The target is the DRBM (double-stranded RNA-binding) domain of ribonuclease 3 from Pseudomonas putida. The site spans a largely nonpolar helical face, the strands beside it and nearby loops, and the binder is a nanobody (VHH).

Target sequence: DPKTRLQEFLQSRSCELPRYEVVDIQGEPHCRTFFVECEVVLLNNKSRGQGVSRRIAEQVAAASALIALGV

Starting nanobody: QLQLVESGGGLVQPGGSLRLSCEASGFIIGLYLTYWYRQAPGKQRELVAFISSVGNTYYADSVKGRFTISRDNAKNTVYLQMNSLRPEDTAIYYCVTIVVRDEKVSVYWGKGTPVTVSS

Here is the predicted structure of the unmutated complex.
Amino acid sequence: DPKTRLQEFLQSRSCELPRYEVVDIQGEPHCRTFFVECEVVLLNNKSRGQGVSRRIAEQVAAASALIALGV
Amino acid sequence: QLQLVESGGGLVQPGGSLRLSCEASGFIIGLYLTYWYRQAPGKQRELVAFISSVGNTYYADSVKGRFTISRDNAKNTVYLQMNSLRPEDTAIYYCVTIVVRDEKVSVYWGKGTPVTVSS
């Protein structure tokens, strides 16, 4: 679970938890795509994800953050 | 067997251009987010750009106006056009696609393609 892995990593470094924000929602009511940004204090740029739900979009954004952290 | 293969890197003079390609096999690249990351020796891995399943794009401030990400779905390929290259763009560039299936997140990487911008 990328969100859980990211939280555990940041806590092990005594860092604040990630911040997630829905920045866009697109598509028809039956087929929406959520776009999420994930801000991590250890990274210079926000990580982004997308998904059919807010939760899935956050998981993708967290996976992107882990990539940037080398974790 | 799913894989991403990058190409197009090399040595170029400042002000030059390169076009990186990322060709997917085993899955349809246009269904997912595809990212370009770069990493220079001793530096943090940096998001350069991404393209979403619906065609939305993002660029890091350091490359905005110089780099363009695009996708050719018929070729199952994502591109990064890099113009006005600077020595600070020197890095290994990685193509990454994040696939979600049944709540499971899977990350697919290319091997990386090195880019050197040198006067």

All structures and binding effects here are computed predictions, and none is an experimental finding. Numbering is sequential along each chain and follows no antibody scheme. Each variant is made from, and compared with, the best design so far, called the parent.

S53H changes a CDR2 serine that hydrogen-bonds to target Q50 through both backbone and side chain. For this variant, the predicted strength of binding shrinks sharply. No reliable bound arrangement emerges, so the histidine's contacts are unknown. Its ring may be too large for a spot where a small hydroxyl allows close approach.

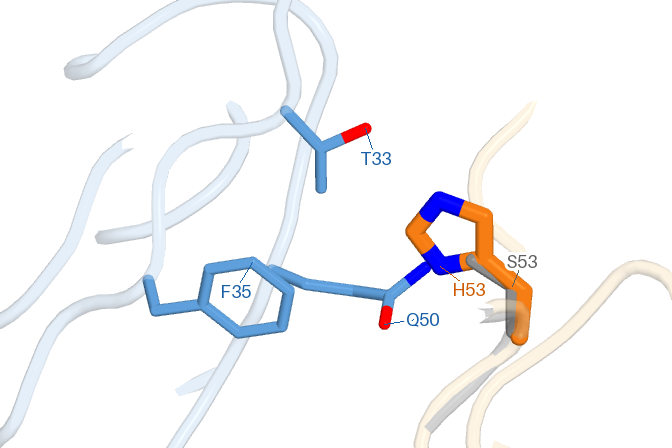
S53H laid onto the parent's pose, with the old side chain gray, the new one orange and target T33, F35 and Q50 blue. Here and below, any dashes link polar atoms that lie close in one sampled model; the text follows the consensus of the predictions, so the two can differ.

V100L lengthens a CDR3 side chain that rests against target I56. If this substitution is made, the binder is expected to bind much worse. The variant cannot be placed on the target with confidence. Leucine is still nonpolar, which suggests that size or branching is the problem.

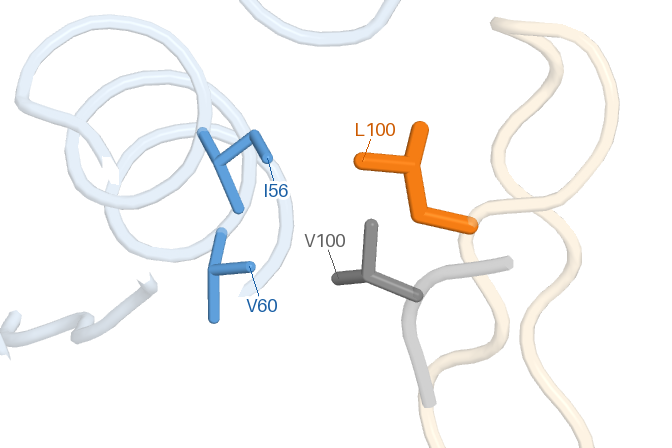
V100L beside target I56 and V60.

L33M replaces a CDR1 leucine lying against target G49 and Q50. The variant is a keeper, predicted to bind far better, and becomes the parent. M33 retains both contacts and adds target R48, although binder R45 loses its packing with target A68, and binder I98 with target I67. A flexible, unbranched side chain probably lies more closely along this strand, where glycine leaves the surface open.

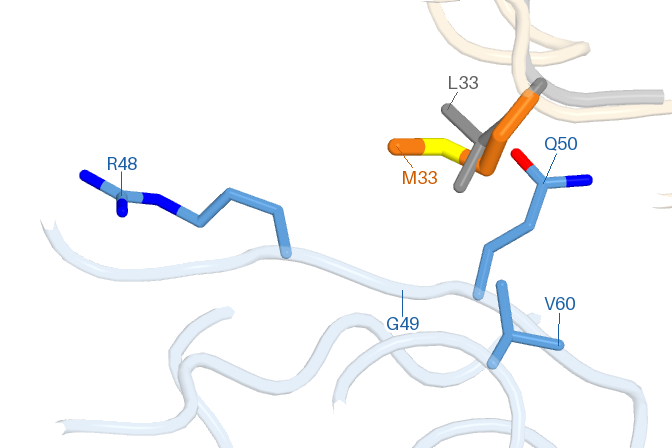
L33M with target R48, G49, Q50 and V60.

V107Y puts an aromatic ring in CDR3 where valine touches target I67. Modelled binding weakens greatly. Y107 touches target A63 as well as I67, and the two contacts lost with L33M return. These gains do not explain the result, though the bulky ring may be hard to accommodate against the helix.

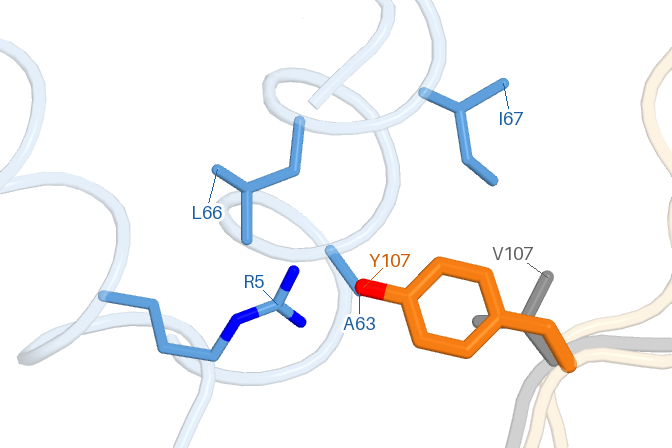
V107Y with target R5, A63, L66 and I67.

M33D puts a short, charged side chain in place of the CDR1 methionine that spans target R48, G49 and Q50. With this change, the binder is predicted to bind far worse. D33 hydrogen-bonds to target Q50 but gives up the packing. Binder Y35 loses its hold on target R48 and S64, and binder Y37 its bond to the S64 backbone, while framework Q44 and R45 gain contacts. Losing nonpolar cover on the strand seems to unsettle the neighbouring tyrosines.

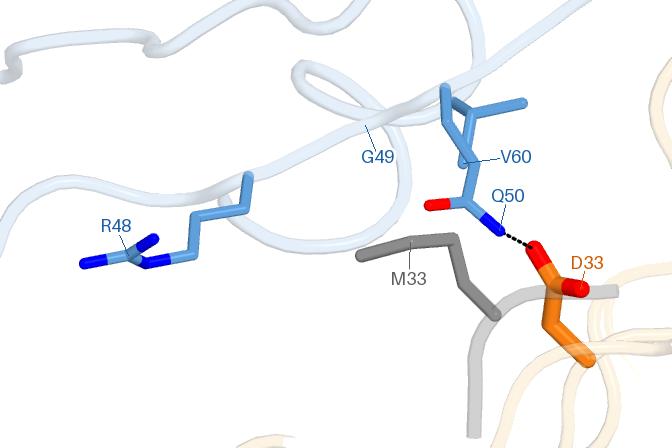
M33D with target R48, G49, Q50 and V60.

Y32R/Y35R replaces two CDR1 tyrosines: Y32 only grazes target Q50, while Y35 hydrogen-bonds to the target R48 backbone and leans on S64. This variant is dropped, with much worse predicted binding. R32 stays marginal, and R35 keeps the backbone bond and adds one to target S64. However, binder Y37 loses its bonds to S64, and binder R45 its packing with target I67. R35 may compete with Y37, but neither substitution is tested alone.

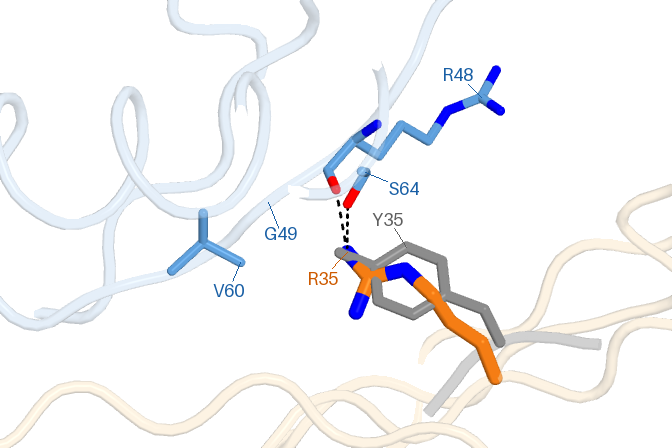
Y35R with target R48, G49, V60 and S64.

L31H alters a CDR1 leucine that makes only glancing contact with target Q50. The predicted strength of binding persists, and the parent is retained. Histidine makes the same faint contact, so the side chain here probably contributes little.

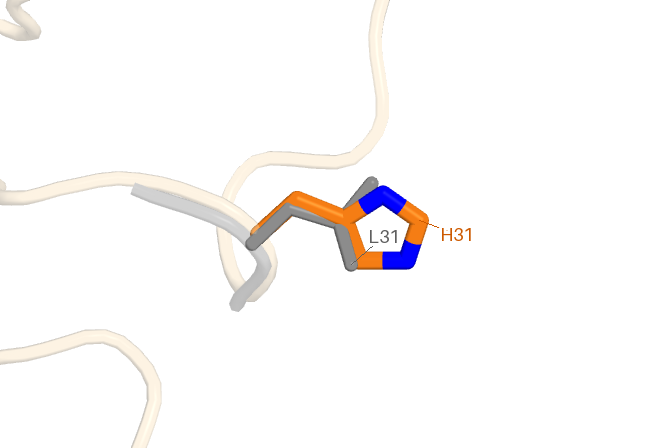
L31H, with no target residue close enough to draw.

V100R places a long, positive side chain where the CDR3 valine meets target I56. If it is made, the binder is expected to bind far worse. No dependable complex is obtained. Together with V100L, this suggests that the position has little room for a longer side chain, whether charged or nonpolar.

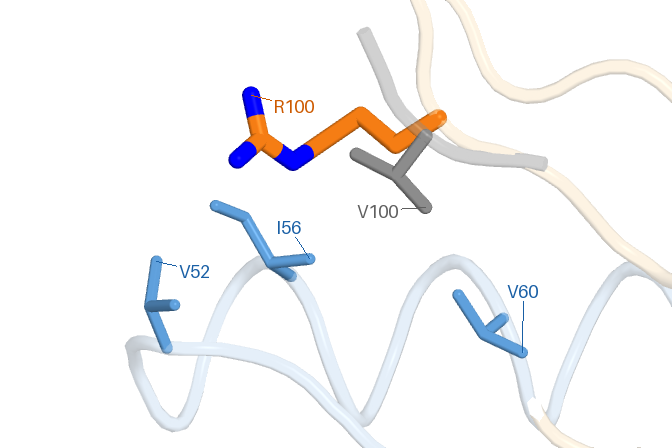
V100R with target V52, I56 and V60.

M33I swaps the CDR1 methionine on target R48, G49 and Q50 for a branched hydrophobic residue. The variant is dropped, as it is predicted to bind worse. I33 touches G49 and Q50 but misses R48, just as leucine did. The penalty is milder than with aspartate, consistent with a need for both nonpolar character and reach.

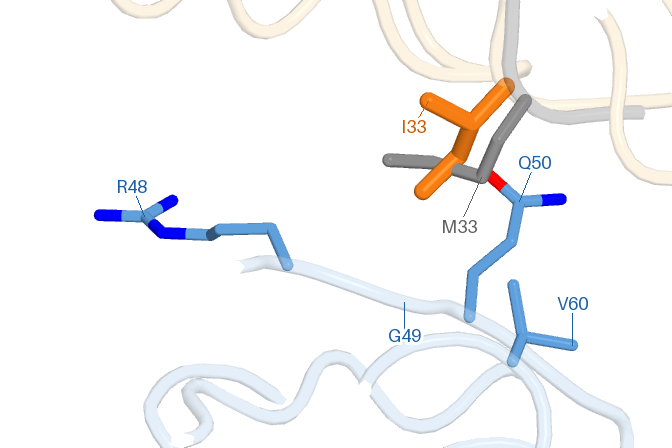
M33I with target R48, G49, Q50 and V60.

Y58E introduces a negative charge in CDR2 where tyrosine lies against target R48. Computed binding holds about level, and the parent stays. E58 forms a salt bridge with R48; binder R45 regains target A68, while binder S52 loses contact with target F35. The charge pair may simply repay the lost packing and the cost of shedding water.

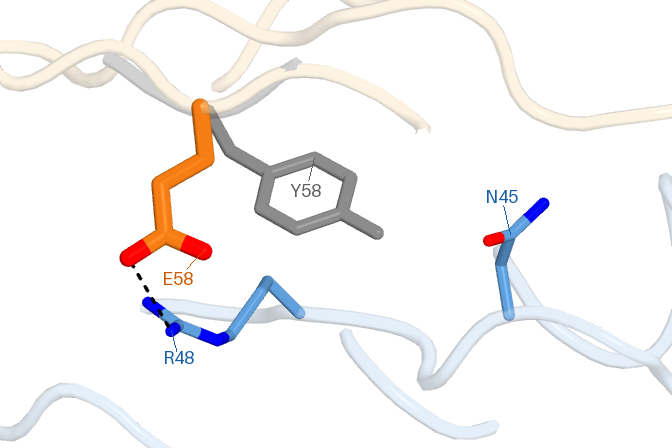
Y58E near target N45 and R48.

Y32N/S52V changes a CDR1 tyrosine that brushes target Q50 and a CDR2 serine that sits against target F35. With both made, the binder is predicted to bind much worse. N32 has no lasting target contact, V52 touches both F35 and Q50, and binder I98 regains target I67. The contacts offer no clear explanation. Valine might crowd the strand, or Y32 might support its own loop, and the pair cannot separate these possibilities.

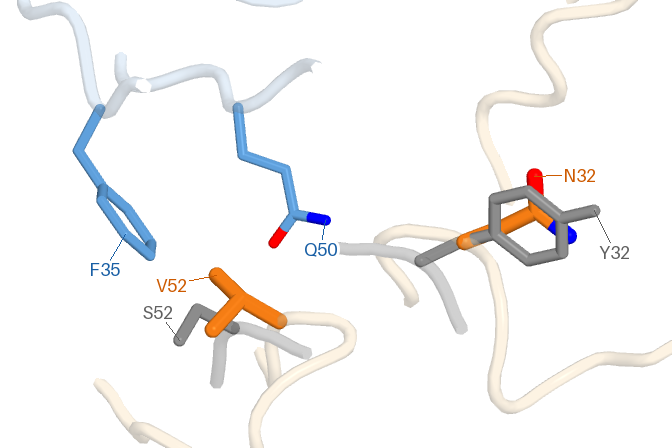
Y32N/S52V with target F35 and Q50.

F50Q/N56S alters CDR2, where F50 rests on target R48 and N56 skims target D24, Q26 and F35. This variant is a keeper, with better predicted binding, and is the new parent. Binder Q50 still lies against R48, and S56 makes no persistent contact. Glutamine may suit the polar surroundings better than phenylalanine, but the contacts change little and either substitution could be responsible.

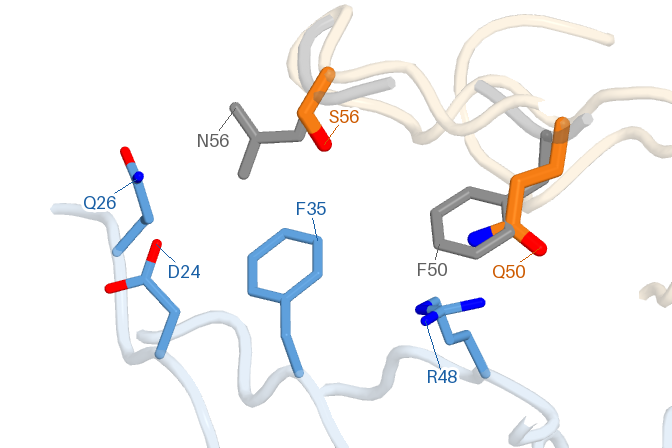
F50Q/N56S with target D24, Q26, F35 and R48.

I98H puts a polar ring in CDR3 where isoleucine covers V60, A63 and S64 on the target helix. Predicted binding strength falls steeply. H98 keeps V60 and A63 and hydrogen-bonds to S64. Binder Y35 also gains a bond to that serine, while binder Y37 loses its bond to the serine's side chain, and binder V105 shifts from target P2 to V60. Histidine likely disturbs the hydrogen bonding around S64 and matches the nonpolar patch less well.

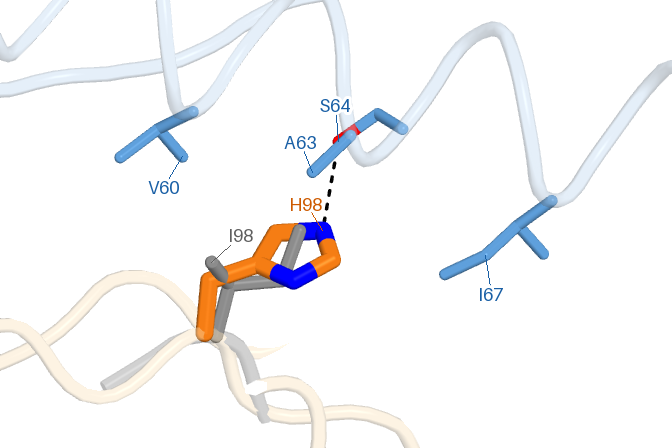
I98H with target V60, A63, S64 and I67.

L31A trims the CDR1 leucine that scarcely reaches target Q50. If it is made, the binder is expected to bind about equally well, so the parent is unchanged. Alanine keeps the slight contact, again suggesting that leucine's bulk does little for the interface.

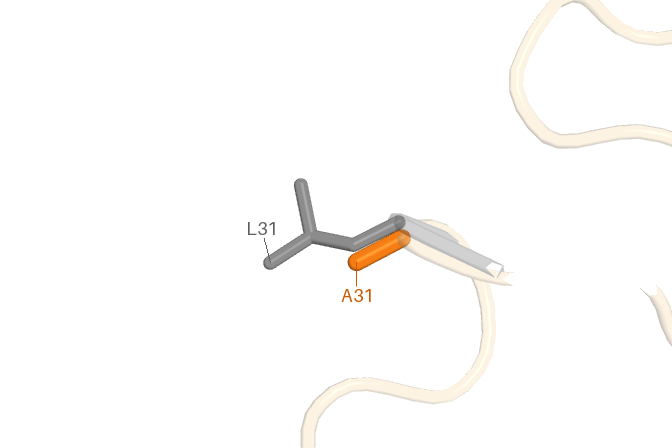
L31A, with no target residue near enough to show.

Y58G removes the CDR2 side chain that leans on target R48. The variant is predicted to bind better and is kept as the parent. G58 hardly touches R48, but contacts appear elsewhere: binder M33 reaches target V60, framework L47 meets target S47, and binder Q50 hydrogen-bonds to the target K46 backbone. Removing bulk or freeing the backbone may let this face settle closer, which glutamate would not allow in the same way.

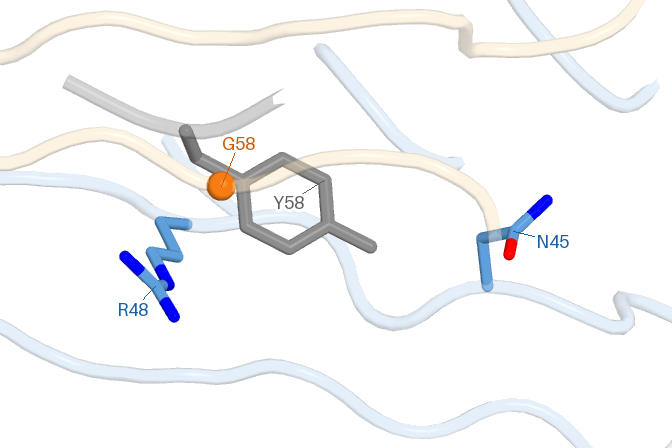
Y58G near target N45 and R48.

Y35F removes the hydroxyl from the CDR1 tyrosine that bonds to the target R48 backbone and rests on S64. For this variant, the modelled strength of binding shrinks. The ring still touches S64, but the hydrogen bond is gone. With so small a chemical change, that bond is the likely source of the difference.

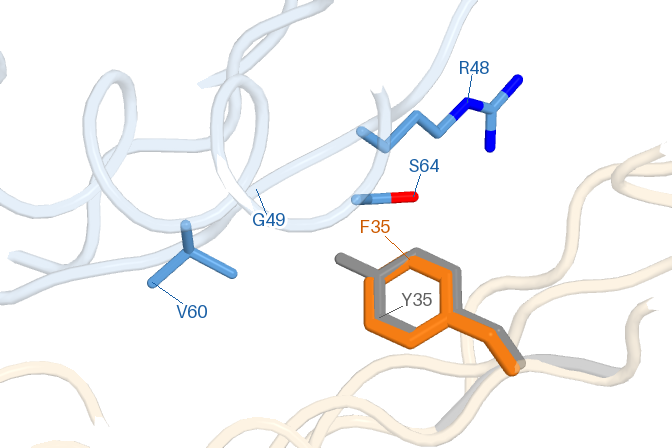
Y35F with target R48, G49, V60 and S64.

L31V shortens a CDR1 residue whose backbone, in the current parent, hydrogen-bonds to target Q50. With valine, the binder is predicted to bind about as well, and the parent stands. The bond survives, as is reasonable for an interaction that does not use the side chain.

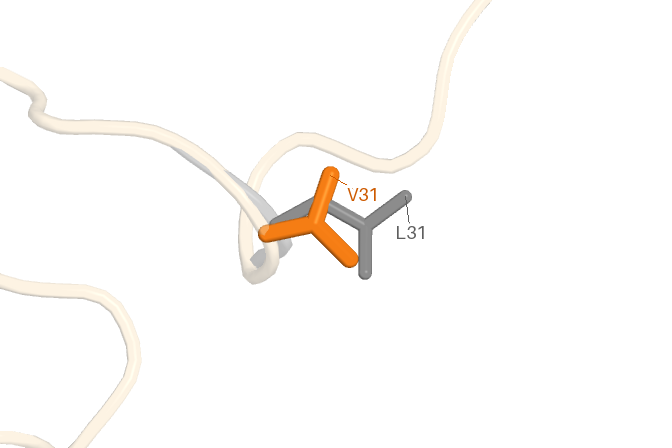
L31V, with no target residue within drawing range.

T57D/V107T changes a CDR2 threonine whose backbone bonds to target R48, along with the CDR3 valine on target I67. The variant brings no predicted gain or loss and is not carried forward. D57 keeps the backbone bond and T107 keeps the packing. Threonine has nearly the shape of valine, so the contrast with V107Y suggests that size matters more here than strict hydrophobicity, although the paired substitutions could offset each other.

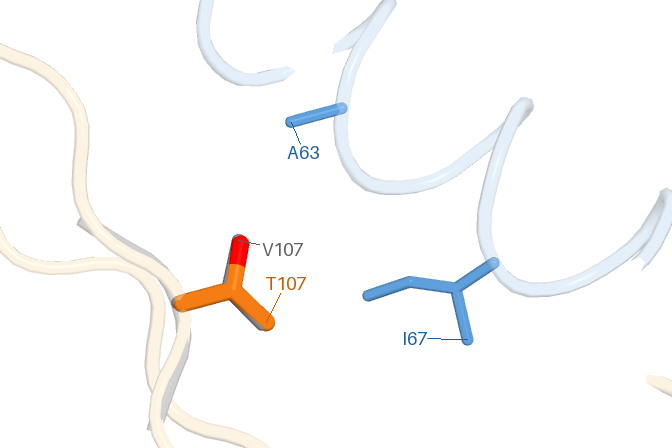
V107T with target A63 and I67.

The best design overall carries L33M/F50Q/N56S/Y58G. It is predicted to bind far better than the starting nanobody, and its interface is modelled with confidence.

Final nanobody: QLQLVESGGGLVQPGGSLRLSCEASGFIIGLYMTYWYRQAPGKQRELVAQISSVGSTGYADSVKGRFTISRDNAKNTVYLQMNSLRPEDTAIYYCVTIVVRDEKVSVYWGKGTPVTVSS

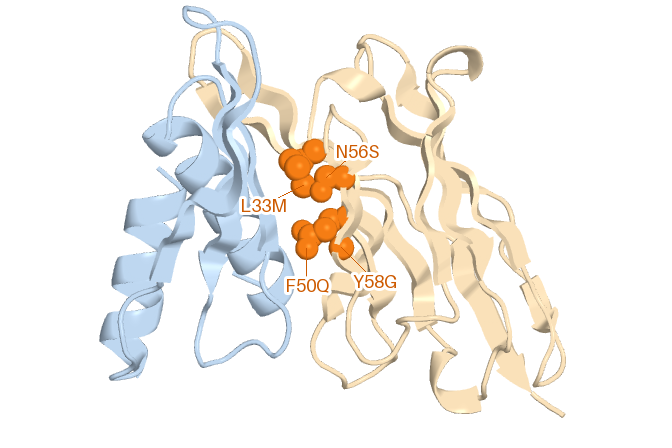
The final complex, with the target pale blue, the binder pale orange and the side chains that differ from the start as orange spheres.

Along the target strand from R48 to Q50, the predictions favor close packing flanked by hydrogen bonds. Binder position 33 does best with long, unbranched, nonpolar methionine, position 35 with a tyrosine whose hydroxyl reaches the target backbone, and position 53 with a small serine. Nearby in CDR2, they favor glycine at 58 and the combination of glutamine at 50 with serine at 56. Binder position 31 tolerates varied side chains, and 57, which also bonds through its backbone, may be permissive too.

On the target helix from I56 to A68, the predictions favor compact aliphatic side chains from CDR3: isoleucine at 98, valine at 100 and something valine-sized at 107. Framework Y37, R45 and W109 surround target I67, with Y37 also bonding to target S64, although none of the three is varied here. The changes to avoid are added bulk at binder positions 53, 100 and 107, charge or branching at 33, a polar ring at 98, loss of the hydroxyl at 35, and the pairs Y32R/Y35R and Y32N/S52V. An extra hydrogen bond is no assurance of better predicted binding, especially when it comes at the expense of those that Y35 and Y37 already make.